Tuning a minibinder against the PH domain of RasGAP-activating-like protein 1

The target is the PH domain of mouse RasGAP-activating-like protein 1: TIVREGFLLKRKEEPGGLATRFAFKKRYFRLSGRDLSYSKTPEWQVHTSIPLSCIRAVEHVDEGAFQLPHVMQVVTQDGAGTSHTTYLQCKNVNDLNQWLSALRKASA

The starting minibinder is: MSKEELKEERKEEMKRRFIEAFDKTEKELENAKKNGASKEELEKLFNRFVQTANSMAFEMENLDGIDPLPPETDKRFAKYLQ

Structure prediction before any mutation:
Amino acid sequence: TIVREGFLLKRKEEPGGLATRFAFKKRYFRLSGRDLSYSKTPEWQVHTSIPLSCIRAVEHVDEGAFQLPHVMQVVTQDGAGTSHTTYLQCKNVNDLNQWLSALRKASA
Amino acid sequence: MSKEELKEERKEEMKRRFIEAFDKTEKELENAKKNGASKEELEKLFNRFVQTANSMAFEMENLDGIDPLPPETDKRFAKYLQ
Repeated sequence: TIVREGFLLKRKEEPGGLATRFAFKKRYFRLSGRDLSYSKTPEWQVHTSIPLSCIRAVEHVDEGAFQLPHVMQVVTQDGAGTSHTTYLQCKNVNDLNQWLSALRKASA
Repeated sequence: MSKEELKEERKEEMKRRFIEAFDKTEKELENAKKNGASKEELEKLFNRFVQTANSMAFEMENLDGIDPLPPETDKRFAKYLQ
């Protein structure tokens, strides 16, 4: 069952400092009761999945951090204990608030 | 005009707008660097372009397959950070 879905701009997680601010990629996200997944298009069957059990925090990112509005961070921890942060830009403030609420509820 | 032809026309128009916006920003960066702008000032100029590109990406009415920034954007901008 899909709780929320839509396009977000995802920051590429490559190590390499020059790409951090302009490495956002448009991805279609789907939030279910089990995971947060994404793909290049809604029609693709191949996708990346983030289990909700791995999500440790979902927070609004202040505009000053990247000089970009409506960014949230999703902090995950993998099986090895390593933390990863995924940054996602939403379309507007309403979209951001709805995603924050949905992700916090689903990962609680 | 068919829906497929309209979708392709929108994709091509968005590509043109991205290229135009980046080329304009590159001219502004070049001029600012010649006038002694700091790296911080150059980054602020480029961030305006990034905000514009991201906004344009959301305007595409859920058209897929188009990233908001061309793949070479990072390399092109890196020369202004040196």

All structures and binding outcomes here are computed predictions, not measurements.

Problem: In round 1, what do N47E, N54Y and D74Y do to the starting design, our first parent?

Solution: The variant is expected to be a weaker binder. In the parent, Asn47 rests on target Gln67, Asn54 hydrogen-bonds to target Gln89, and Asp74 bonds to the backbone of target Ala19. Larger side chains may spoil these fits, but the variant cannot be placed reliably.

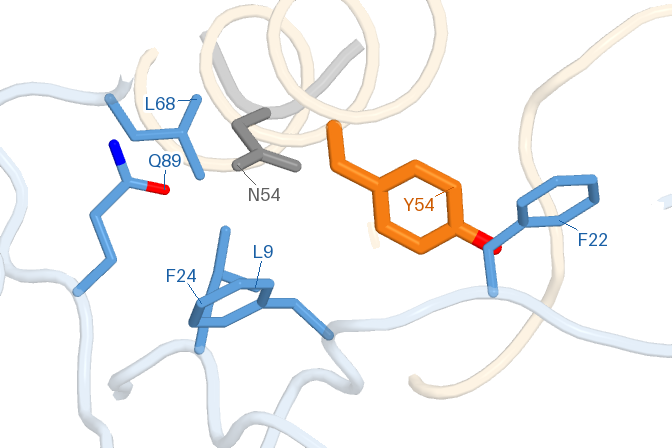
N54Y near target Leu9, Phe24 and Gln89, with the old side chain gray, the new one orange and target residues blue. The close-ups each come from a single predicted structure, whose polar contacts are dashed; the description keeps to bonds found in a majority of the models.

Problem: How do A57G, D67S, L69M and F77W fare?

Solution: A weaker binder is expected. Serine lacks the charge behind Asp67's salt bridge to target Lys25, and glycine may loosen the helix where Ala57's backbone bonds to target Lys26. Both Leu69 and Phe77 originally lean on target Phe22.

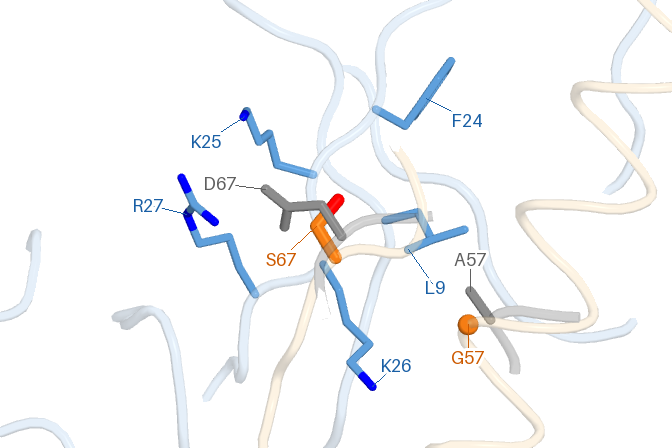
D67S and A57G beside target Lys25, Lys26 and Arg27.

Problem: What about E43Q, D64N and F77V?

Solution: This too is expected to be a weaker binder. E43Q removes the charge paired with target Arg21, and valine offers target Phe22 less surface. Those costs may outweigh relieving the repulsion between binder Asp64 and target Glu43.

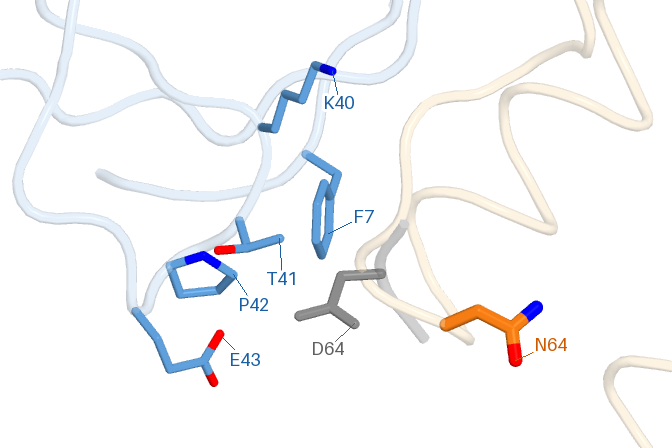
D64N, overlaid on the parent's pose, near target Thr41 and Glu43.

Problem: What follows from N54L, N62D and D74A?

Solution: The expected result is a weaker binder. Leucine and alanine side chains cannot supply the parent's hydrogen bonds to target Gln89 and Ala19, a plausible cause. Binder Asn62, in the loop, has no lasting contact to lose.

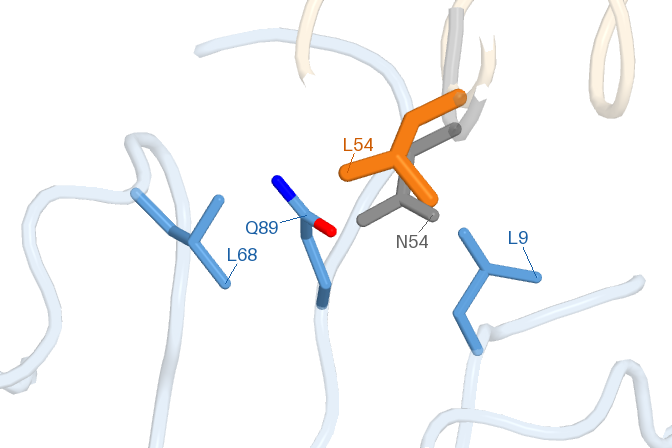
N54L among target Leu9, Leu68 and Gln89.

Problem: Where do E43D, F58Y and L69A lead?

Solution: They are expected to give a weaker binder. Shorter side chains at binder positions 43 and 69 may struggle to reach target Arg21 and Phe22. Tyrosine adds a hydroxyl where Phe58 nestles against target Leu9, Cys90 and Lys91.

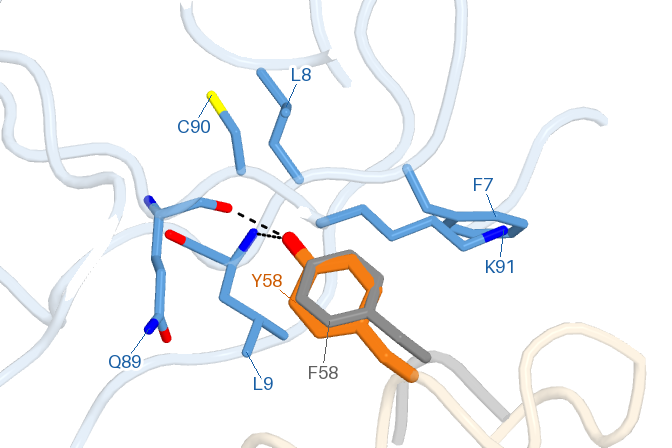
F58Y against target Leu9, Cys90 and Lys91.

Problem: What happens with N47D, F58M, I66K and D74E?

Solution: Again, a weaker binder is expected. Methionine gives up the ring lying on target Leu9, Lys66 brings positive charge near target Lys26, and the residues facing target Gln67 and Ala19 also change. Without a dependable structure, the cause stays open.

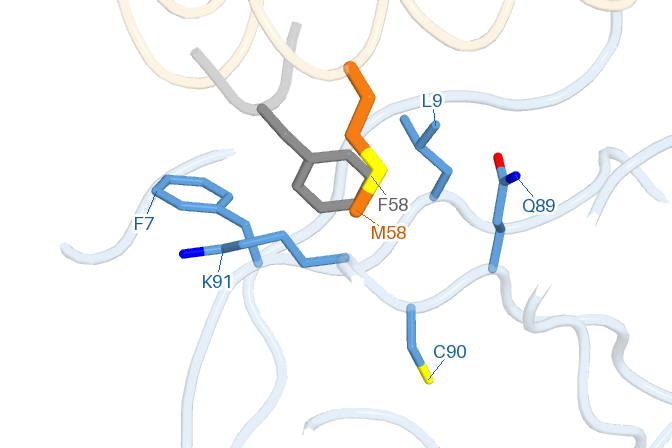
F58M near target Leu9, Cys90 and Lys91.

Problem: How does the parent respond to A57E, M60E, F77D and L81E?

Solution: It is expected to become a weaker binder. Acids at binder positions 57 and 60 could complement target Lys26, but those at 77 and 81 replace greasy groups beside target Phe22 and Leu18, probably a poor trade.

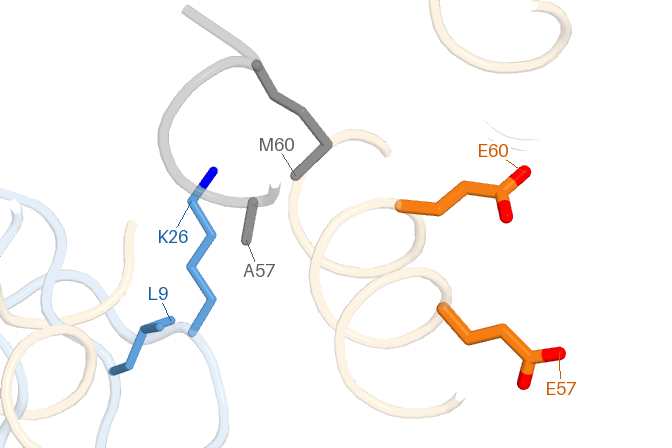
A57E and M60E, overlaid on the parent's pose, near target Leu9 and Lys26.

Problem: What do Q51R, N54H and D64N bring in round 8?

Solution: This design is expected to be a stronger binder and becomes the parent. On the second helix, Arg51 keeps glutamine's bond to the backbone of target Gln67 and adds a salt bridge to target Glu63. His54 preserves the hydrogen bond to target Gln89 while its ring extends the packing to target Phe24 and Leu68. Asn64 removes an acid near target Glu43, though that mutation did not rescue round 3.

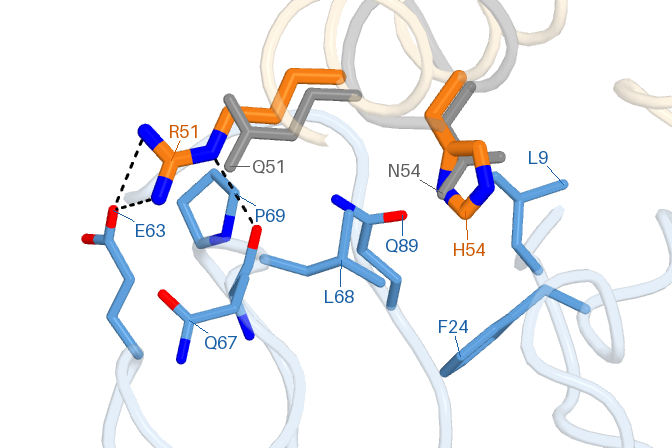
N54H and Q51R with target Phe24, Glu63, Gln67, Leu68 and Gln89.

Problem: How do R51S, G65Q and L81E affect this parent?

Solution: A much weaker binder is expected. Serine cannot reproduce Arg51's salt bridge to target Glu63. That looks the likeliest cost, since binder Gly65 has no regular partner and Leu81 only grazes target Arg21.

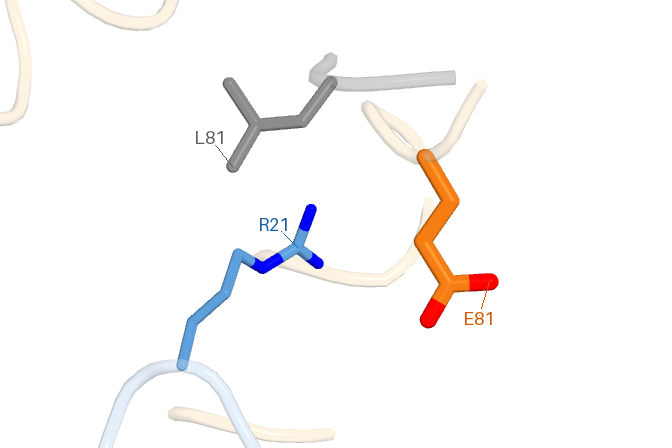
L81E, overlaid on the parent's pose, beside target Arg21.

Problem: And R51G, N62W and D67E?

Solution: These are also expected to make a much weaker binder. Glycine removes the arginine and may destabilize the helix. In the loop, tryptophan adds bulk, and glutamate lengthens the acid paired with target Lys25.

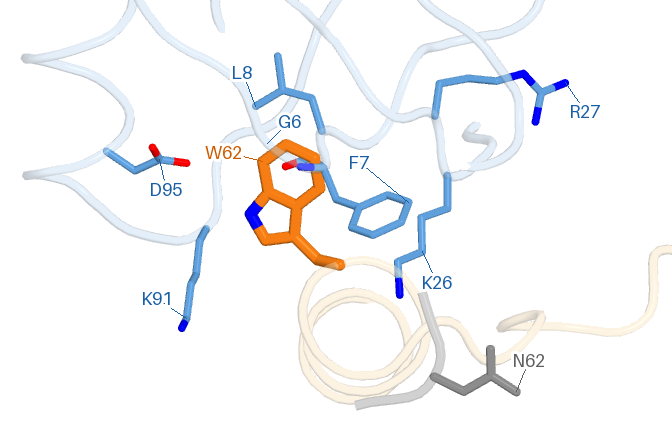
N62W, overlaid on the parent's pose, near target Phe7, Lys26 and Lys91.

Problem: What comes of F46S, R51E, D74M and L81A?

Solution: The variant is expected to be a far weaker binder. Glu51 may repel target Glu63, and Ser46 lacks the ring that meets target Phe22. The other mutations alter residues next to target Thr20 and Arg21.

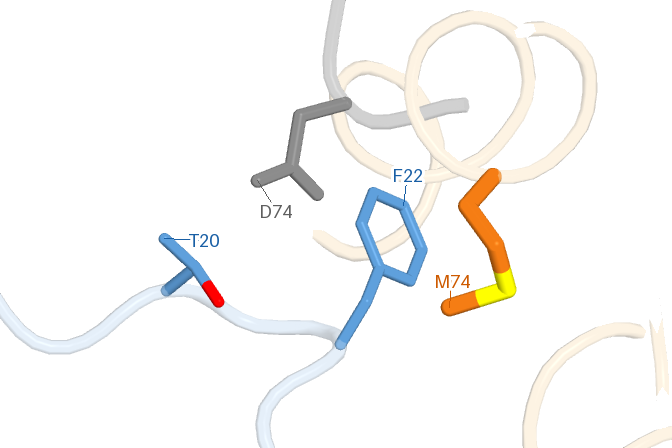
D74M, overlaid on the parent's pose, by target Thr20 and Phe22.

Problem: What is the effect of L45I, M60Q, I66S and K75Y in round 12?

Solution: A much stronger binder is expected, and all four mutations carry forward. Where Met60 only brushes target Lys26, Gln60 makes a backbone hydrogen bond with it, and binder Phe46 gains packing against target Arg21. Position 66 remains marginal, and 45 and 75 hold no steady contact, so the contacts hardly explain the size of the gain.

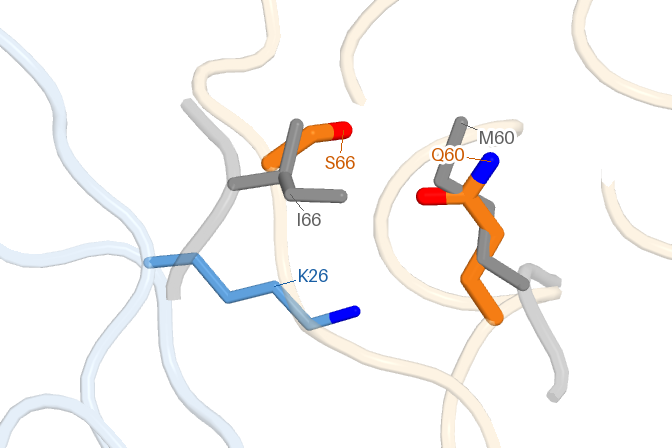
M60Q and I66S around target Lys26.

Problem: What do N47D, P71D and D74G do in round 13?

Solution: The design is expected to be a comparable binder, so the parent stays. Asp47 turns a hydrogen bond with target Arg21 into a salt bridge, and Asp71 gains one with target Lys25. Gly74 loses most of the aspartate's contact with target Phe22, but why the changes even out is unclear.

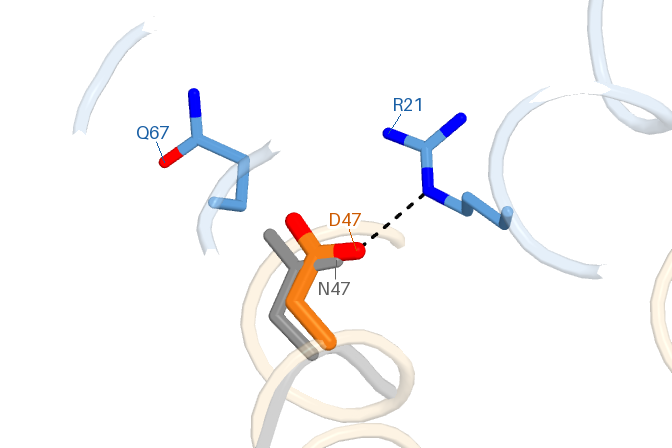
N47D with target Arg21 and Gln67.

Problem: What if N47D and D74G come with N31E and F77L instead?

Solution: This combination is expected to be a stronger binder and takes over as parent. Asp47 again pairs with target Arg21. Neither Glu31 nor Leu77 steadily touches the target, yet binder Tyr75 now settles on target Phe22, and Glu61 gains a backbone hydrogen bond with target Lys26. A subtle repositioning may be responsible.

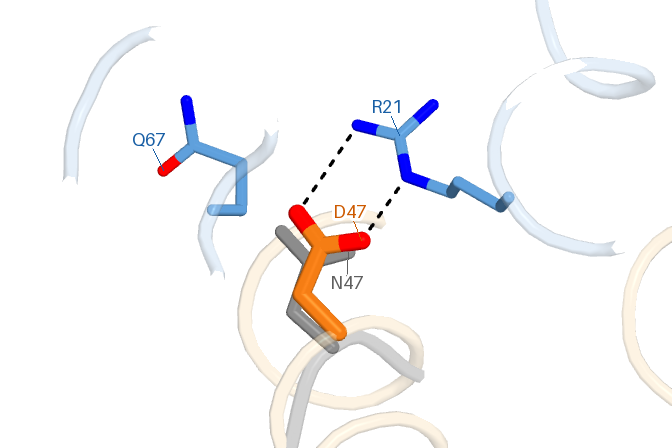
N47D beside target Arg21 and Gln67.

Problem: How do H54L, G65E and Y75A perform?

Solution: The expectation is a much weaker binder. Leucine cannot keep His54's hydrogen bond to target Gln89, and alanine removes the ring resting on target Phe22. Either loss could matter, as could replacing the loop's flexible glycine.

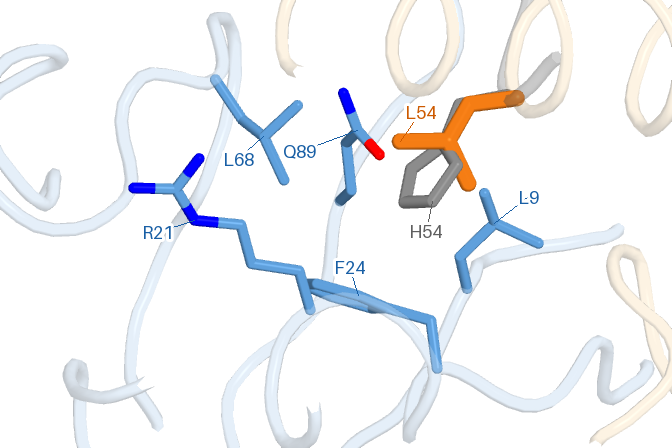
H54L among target Leu9, Phe24, Leu68 and Gln89.

Problem: What changes with N62E, L63I and P71D?

Solution: The result is expected to be a stronger binder, and it becomes the parent. On the third helix, Asp71 exchanges proline's faint touch on target Phe22 for a salt bridge to target Lys25. Ile63 gains a backbone hydrogen bond with target Lys26 as Glu61 loses its own, while Glu62 finds no steady partner. P71D also appeared in round 13, so any benefit may depend on its companions.

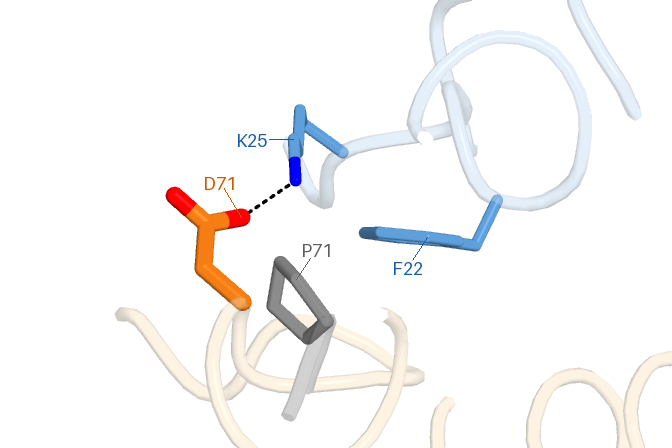
P71D near target Phe22 and Lys25.

Problem: What do F46E, V50T, H54Y and E61Q yield?

Solution: A far weaker binder is expected. Glu46 discards the ring lying against target Arg21, and Gln61 loses the charge paired with target Lys91. Thr50 adds polarity near target Leu68, and tyrosine may be too large for the histidine's site.

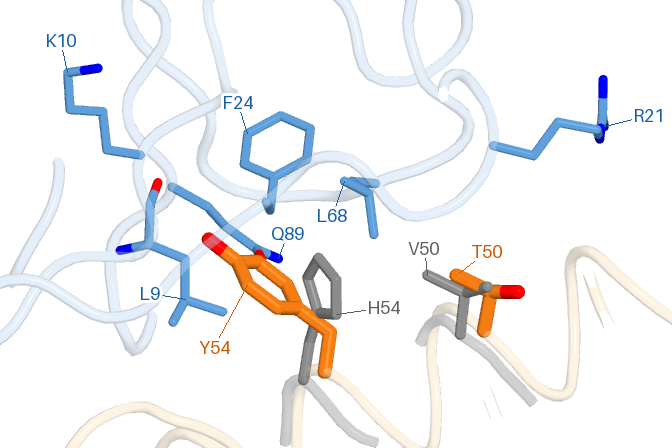
H54Y and V50T, overlaid on the parent's pose, near target Leu9, Arg21, Leu68 and Gln89.

The best design comes from round 16 and is expected to be a much stronger binder than the start. It combines the mutations of rounds 8, 12, 14 and 16: MSKEELKEERKEEMKRRFIEAFDKTEKELEEAKKNGASKEELEKIFDRFVRTAHSMAFEQEEINGSDPLPDETGYRLAKYLQ

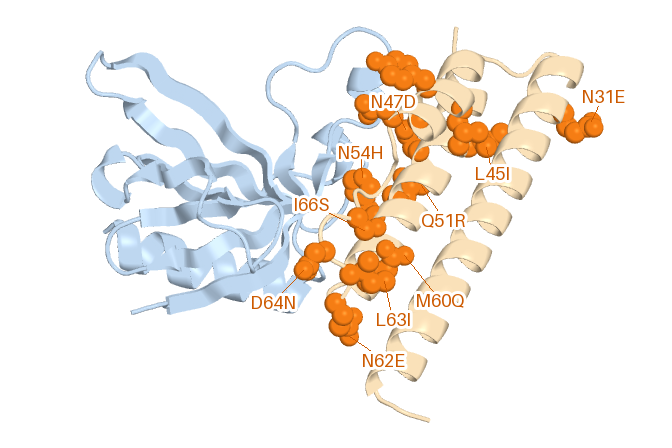
The final complex, with the target pale blue, the binder pale orange and side chains that differ from the start as orange spheres.

Because mutations always arrive in groups, what this target wants at each position is an inference. On the binder's second helix, the predictions favor His54, a compact ring that packs against target Leu9, Phe24 and Leu68 while hydrogen-bonding to Gln89. Flanking it, binder Phe58 covers target Leu9 and Cys90, and Arg51 bonds to the backbone of target Gln67.

They also favor acids facing the target's basic residues: binder Glu43 and Asp47 for Arg21, Glu61 for Lys91, Asp67 for Arg27 and Asp71 for Lys25. Target Lys26 instead takes backbone hydrogen bonds at binder positions 57, 60 and 63. Hydrophobic surface completes the fit, with binder Phe46 on target Arg21, and Leu69, Tyr75 and Ala78 around target Phe22.

The predictions argue against leucine or tyrosine at binder position 54, small or acidic residues at 51, replacing Phe46 or Phe58, and stripping hydrophobic cover from target Leu18 and Phe22.